User: A lone tryptophan sits in a largely helical site on my target, a phage tail assembly protein from Sphingomonadaceae. How does my antibody Fv meet it?

Target: MELNDQMPSVDDLPEEMVITFRKLLTLGEISYDQIVLREPTALQVTQWDKLSGVEADIVAVSIVSGIPKPAVEKLPIRDLIKASRFIASFLG

Starting binder: VH: EVQLVESGGGLVQPGGSLRLSCAASGFTNPYYWIHWVRQAPGKGLEWVASIRRSSGATSYADSVKGRFTISADTSKNTAYLQMNSLRAEDTAVYYCARMLTSELSEGPNYRDYWGQGTLVTVSS VL: DIQMTQSPSSLSASVGDRVTITCRASQSIYGYFAWYQQKPGKAPKLLIYSATTLASGVPSRFSGSRSGTDFTLTISSLQPEDFATYYCQQYYSSTVTFGQGTKVEIK

A model of the two together, with the target as the first chain:
Amino acid sequence: MELNDQMPSVDDLPEEMVITFRKLLTLGEISYDQIVLREPTALQVTQWDKLSGVEADIVAVSIVSGIPKPAVEKLPIRDLIKASRFIASFLG
Amino acid sequence: EVQLVESGGGLVQPGGSLRLSCAASGFTNPYYWIHWVRQAPGKGLEWVASIRRSSGATSYADSVKGRFTISADTSKNTAYLQMNSLRAEDTAVYYCARMLTSELSEGPNYRDYWGQGTLVTVSS
Amino acid sequence: DIQMTQSPSSLSASVGDRVTITCRASQSIYGYFAWYQQKPGKAPKLLIYSATTLASGVPSRFSGSRSGTDFTLTISSLQPEDFATYYCQQYYSSTVTFGQGTKVEIK
């Protein structure tokens, strides 16, 4: 059995993913202790559809989570990648 | 089944033009990027240009910017590479491919797709 | 552009050997990194993406790892069908770049 064949289908995906930070993510006076991601809408996808690389990931996570882009830019990369891959699981 | 098929390669003189086609079939959504990657004889892979089918967004390698234009015809599921002002160093096998451009990959079982390649020879 | 430097340029190994190939990025690209295999006369095929994730259908003898800007492809037990050239690739920026390739020859 190949590892990739064990991945869940889109229909089995959770309604949301929550990433809780070890340290608060701070932007000015506002702090975030987590981000919440849900399946993107088609309108949301249009907001990053022209981008690639890490910029596409940052913008997509910002749009889907509602967290401002400058705050998302401060995420640990492991969290950015984890969030991006959750969003991507719906784009198959 | 997803397939990419290149066509339009051939022999052309320096300064000439050629248009390559990449016919795509079996894709179920418009959000993928189509890339052109070339490989000169005996050399490594070089990315050339990309287009996002859904948005029409494009990107080019510096070595071809201003000379090559990538486009797509969504009604035919075909991407094109218009190559103008060809030079000897453009001689290569040209592949079209779907490959990663970010961590926004398609689904949990991502895989790339490549065509068979088409040879472009630029020689006087 | 982000330069990707592979080593070695070629190597020879026997069936069953553990083989490692390395690639260094000229700047931080984090996990925005892939390995490809290309056999003579064929198109490349993705092996590893996100630095460590096996692509669909790739045998488990292949693995990837990252330490800073250094990336490693490991074949735990080389098989006859693994004779190929291997390329690294970054997709961190909008301009994709590949390493120069590592040719693996089976003795």

Reply: Every structure and outcome here is a computed prediction, untested by experiment. HC and LC mark the binder's heavy and light chains, each numbered sequentially. HC Leu104, in CDR-H3, nestles among target Trp48, Ala56, Ala60 and Ile87. Nearby, LC Tyr32 hydrogen-bonds to target Asp57, while CDR-H2 meets target Asp49.

User: Tighter or looser binding after HC R52H, HC S102F and LC S56R?

Reply: Looser, by prediction. HC Arg52 normally forms a salt bridge with target Asp49, and HC Ser102 hydrogen-bonds to target Asp57. This candidate has no reliable pose, so the cause is unclear.

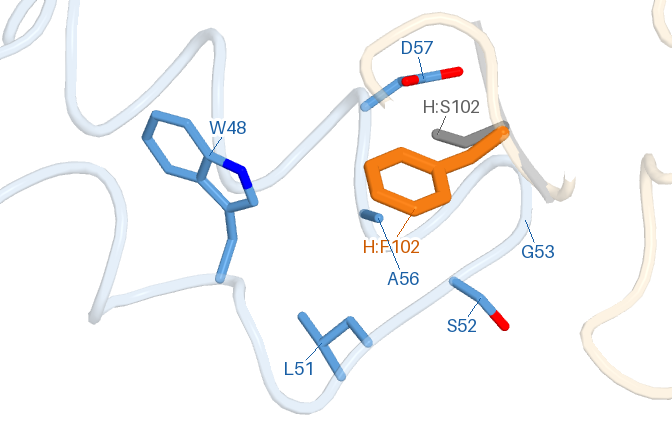
HC S102F, old side chain gray and new orange, with target Trp48, Gly53 and Asp57 in blue. Dashes in these pictures mark polar contacts in a single prediction; the text goes by what most predictions agree on, which may be fewer bonds.

User: How would you characterise the impact of HC L104M and HC S105N on the bound state?

Reply: Its predicted stability is about the same. Methionine fills much the same pocket by target Trp48, suggesting room for another flexible hydrophobic residue. HC Asn105 gives up only a glancing contact. The starting binder remains the current lead.

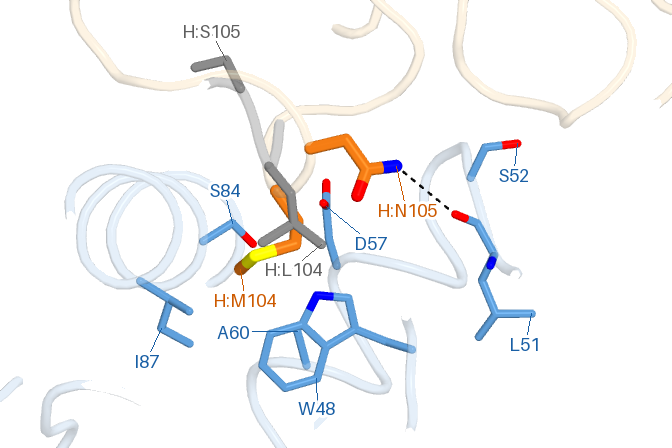
HC L104M and S105N, with target Trp48, Asp57 and Ile87.

User: What's the binding verdict on HC E103W with LC Y32R?

Reply: Unfavorable: much weaker predicted binding. The swaps remove HC Glu103's salt bridge to target Arg85 and LC Tyr32's ring against target Val54 and Asp57. The new residues cannot be placed confidently.

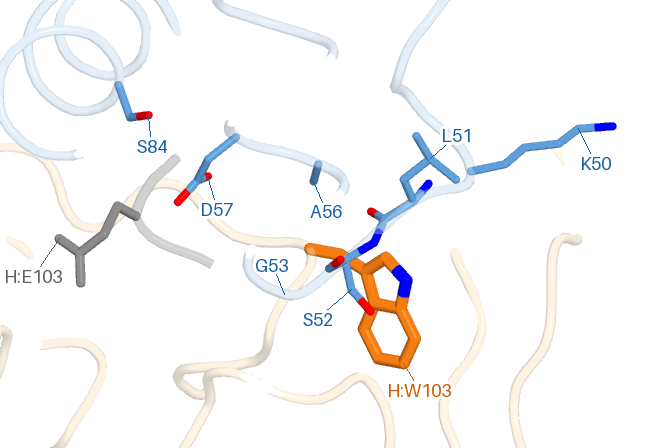
HC E103W laid onto the earlier pose, with target Gly53, Asp57 and Ser84.

User: Is HC E103Y something I'd regret ordering, binding-wise?

Reply: No, it improves predicted binding and becomes the current lead. Tyrosine keeps the backbone hydrogen bond to target Asp57 and lies against target Ile81 and Arg85, while HC Glu106 takes over the salt bridge. The gain plausibly comes from adding packing while the arginine stays paired.

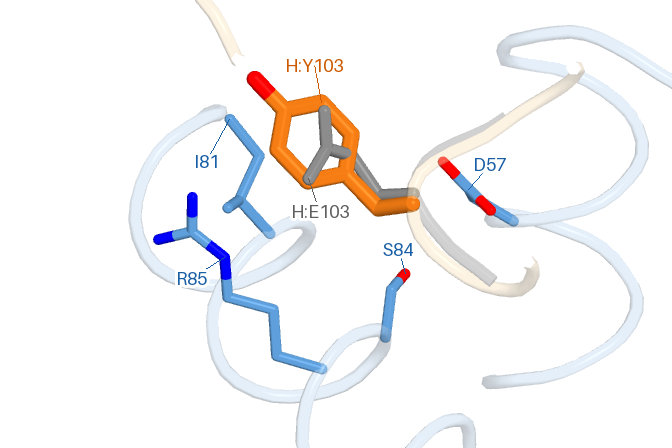
HC E103Y, with target Asp57, Ile81 and Arg85.

User: True or false: HC Y31L, HC S54R and LC S94T would cost some binding.

Reply: True, predicted binding drops. HC Arg54 turns a hydrogen bond with target Asp49 into a salt bridge, and LC Thr94 settles against target Ser52. However, HC Leu31 hardly reaches target Val45, where tyrosine packs, and that loss may outweigh the gains.

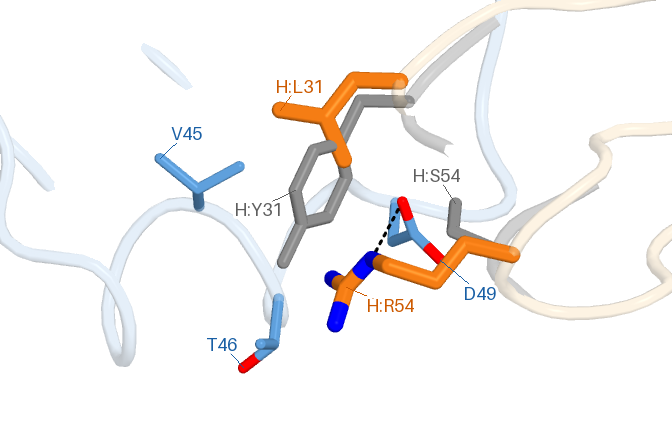
HC S54R and Y31L, with target Val45, Thr46 and Asp49.

User: If HC R52N went in, would the complex be more or less stable?

Reply: Less stable, as modelled. Asparagine still bonds to target Asp49's backbone, but the salt bridge goes, as does HC Ser55's backbone bond to that residue. Those losses need not be the cause.

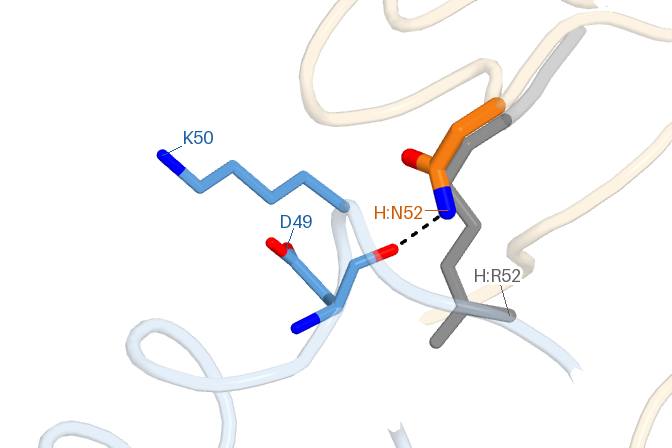
HC R52N, with target Asp49 and Lys50.

User: Tighter or looser after HC R52G and LC T53G?

Reply: Tighter, by prediction, so both join the current lead. Neither glycine holds a target contact, and the salt bridge and neighbouring hydrogen bonds to target Asp49 disappear. The contacts don't explain the gain, but that bridge appears dispensable.

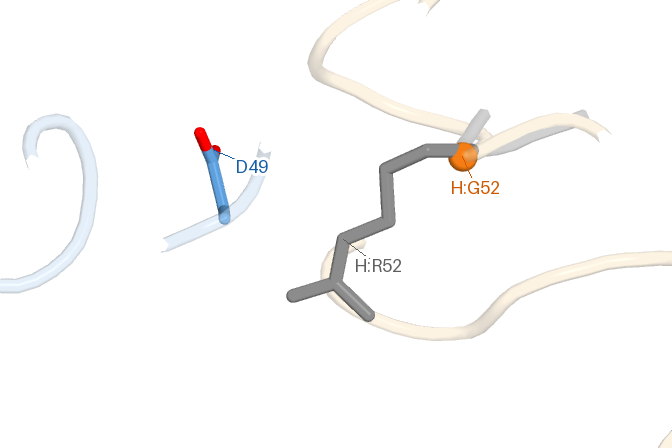
HC R52G, with target Asp49.

User: How do HC E106G, LC Y32F and LC Y91R affect the bound state?

Reply: It is greatly destabilised in the model. HC Gly106 cannot form the salt bridge to target Arg85, and LC Phe32 lacks the hydroxyl that bonds to target Asp57. LC Arg91 only grazes the target, and the pose shifts. Either polar loss could matter.

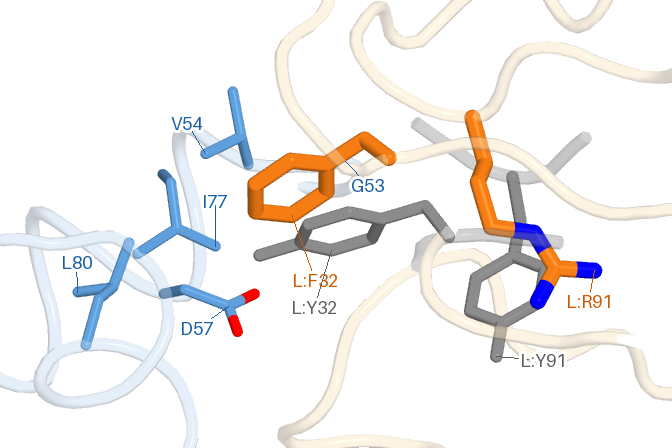
LC Y32F and Y91R, with target Val54, Asp57 and Ile77.

User: What's the verdict on HC Y31M, LC S50Y and LC Y92E?

Reply: Unfavorable: far weaker computed binding. HC Met31 loses target Val45, and LC Glu92 keeps its backbone bond to target Val54 but not the packing. LC Tyr50 stays marginal. Both valines may favor aromatic cover.

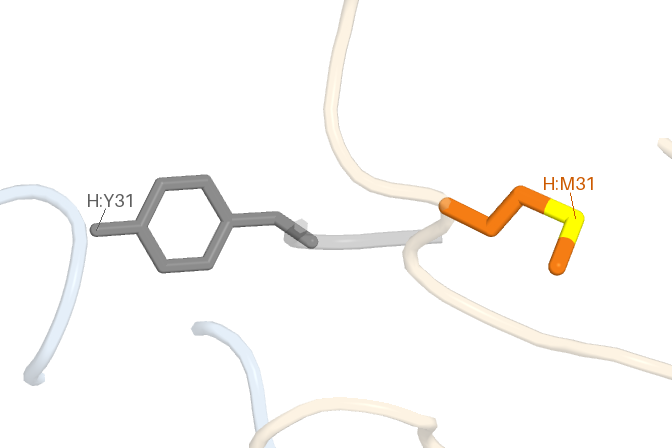
HC Y31M, with the old binder laid onto the new pose.

User: Would I regret ordering HC Y103F with HC L104N?

Reply: Probably; predicted binding gets much worse. HC Phe103 keeps target Ile81 but loses Arg85. HC Asn104 trades most of leucine's packing for hydrogen bonds, which may not repay the cost of burying a polar amide.

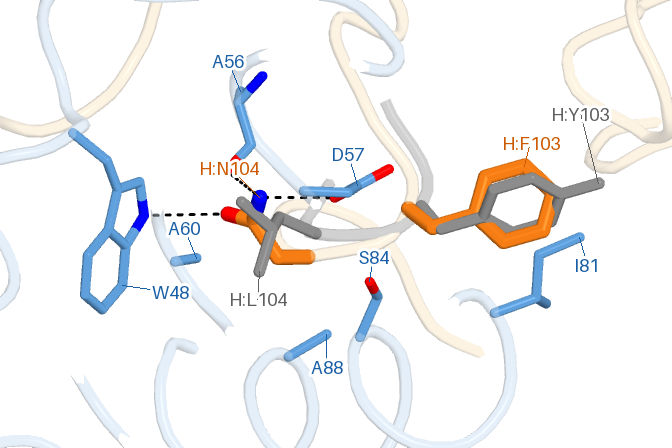
HC L104N and Y103F, with target Trp48, Asp57 and Ile81.

User: True or false: HC G56L and HC G107S would cost some binding.

Reply: False; predicted binding is retained. HC Leu56, like the glycine, has no lasting target contact. HC Ser107 rests against target Leu91 without evident benefit, so the current lead stands.

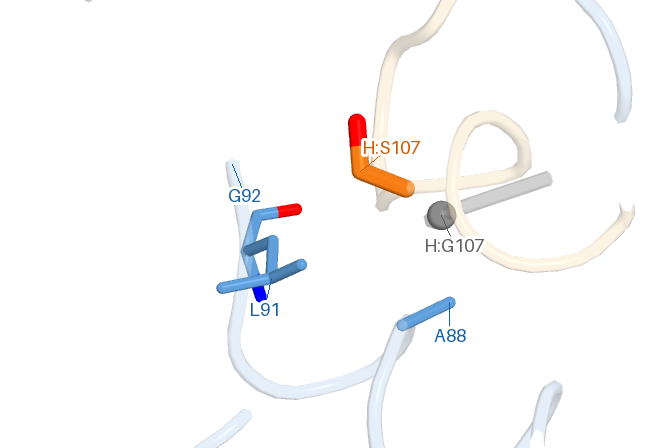
HC G107S, with target Ala88, Leu91 and Gly92.

User: With HC T101D, HC Y103E and LC S94Y, is the complex more or less stable?

Reply: Far less stable, by prediction. HC Y103E undoes the earlier favorable swap, and HC T101D alters a residue whose backbone pairs with target Gly53. Without a dependable pose, the new contacts are unknown.

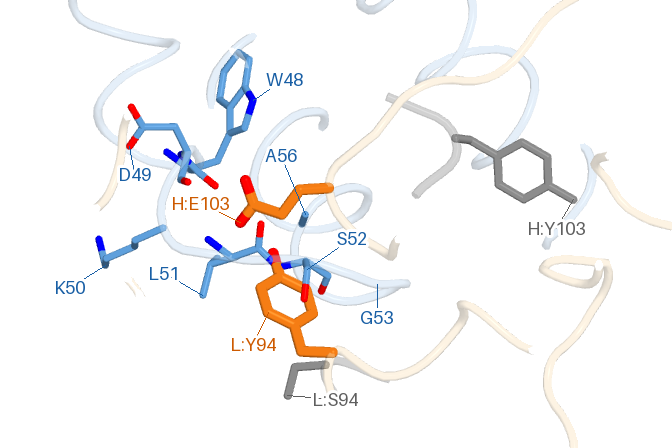
HC Y103E and LC S94Y laid onto the earlier pose, with target Trp48, Ser52 and Gly53.

User: Tighter or looser after LC Y32I and LC Y91N?

Reply: Much looser, as modelled. LC Ile32 still touches target Val54 but cannot hydrogen-bond to Asp57. LC Asn91 gains a backbone bond to target Val54, yet the binder shifts and HC Thr101 loses its bond to target Gly53. The LC Tyr32 hydroxyl may help fix the pose.

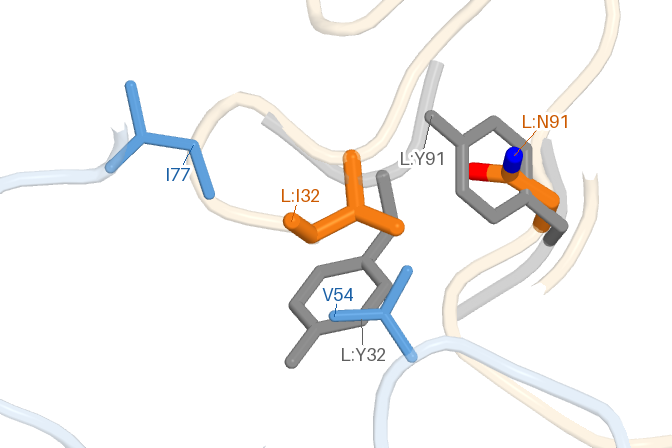
LC Y32I and Y91N with target Val54 and Ile77, the old binder laid onto the new pose.

User: How would you characterise the bound state after HC N29H, E106V and P108V?

Reply: Strongly destabilised, by prediction. HC His29 preserves the bond to target Leu91's backbone, but HC Val108 loses packing against target Ser89. HC Val106 cannot pair with target Arg85, a likely contributor.

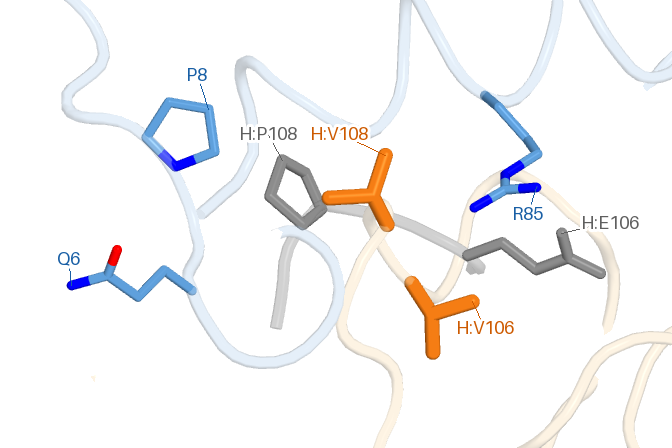
HC P108V and E106V with target Gln6, Pro8 and Arg85, the old binder laid onto the new pose.

User: What's the verdict on HC N29S, HC G107S and LC Y30I?

Reply: Favorable: stronger predicted binding, making this the current lead. LC Ile30 covers target Ile77 as tyrosine does, HC Ser29 drops the bond to target Leu91, and HC Ser107 has no persistent contact. These contacts leave the gain unexplained.

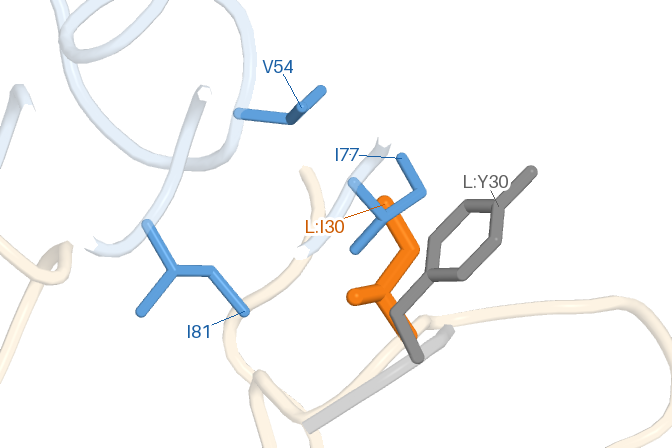
LC Y30I, with target Val54, Ile77 and Ile81.

User: Which design is best overall?

Reply: The one carrying HC N29S, R52G, E103Y and G107S with LC Y30I and T53G, predicted to bind far better than the start: VH: EVQLVESGGGLVQPGGSLRLSCAASGFTSPYYWIHWVRQAPGKGLEWVASIGRSSGATSYADSVKGRFTISADTSKNTAYLQMNSLRAEDTAVYYCARMLTSYLSESPNYRDYWGQGTLVTVSS VL: DIQMTQSPSSLSASVGDRVTITCRASQSIIGYFAWYQQKPGKAPKLLIYSATGLASGVPSRFSGSRSGTDFTLTISSLQPEDFATYYCQQYYSSTVTFGQGTKVEIK

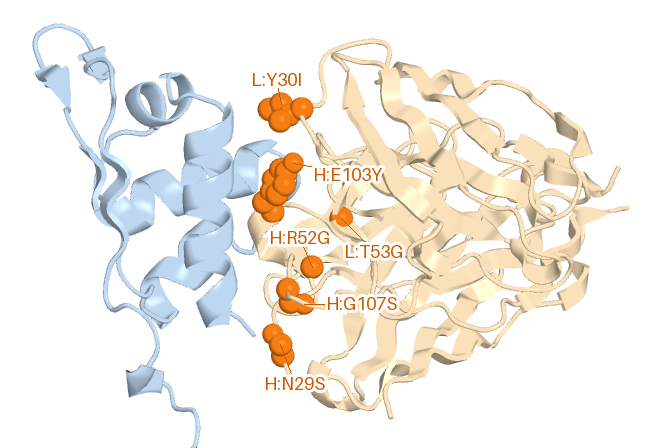
The final complex, target pale blue and binder pale orange, with changed side chains as orange spheres.

User: What does this target want from a binder?

Reply: The predictions favor leucine or methionine at HC 104, in the pocket by target Trp48, and HC Tyr103 across target Ile81 and Arg85, with HC Glu106 supplying the countercharge. They favor hydrogen bonds to target Asp57 from LC Tyr32 and the CDR-H3 backbone, plus HC Tyr31 and LC Tyr92 over target Val45 and Val54. HC 52 accepts glycine, at least alongside LC Gly53, but fares worse with asparagine than arginine.

They argue against putting a polar residue in the pocket, replacing those tyrosines or leaving target Arg85 unpaired, though these lessons are inferred from combined swaps.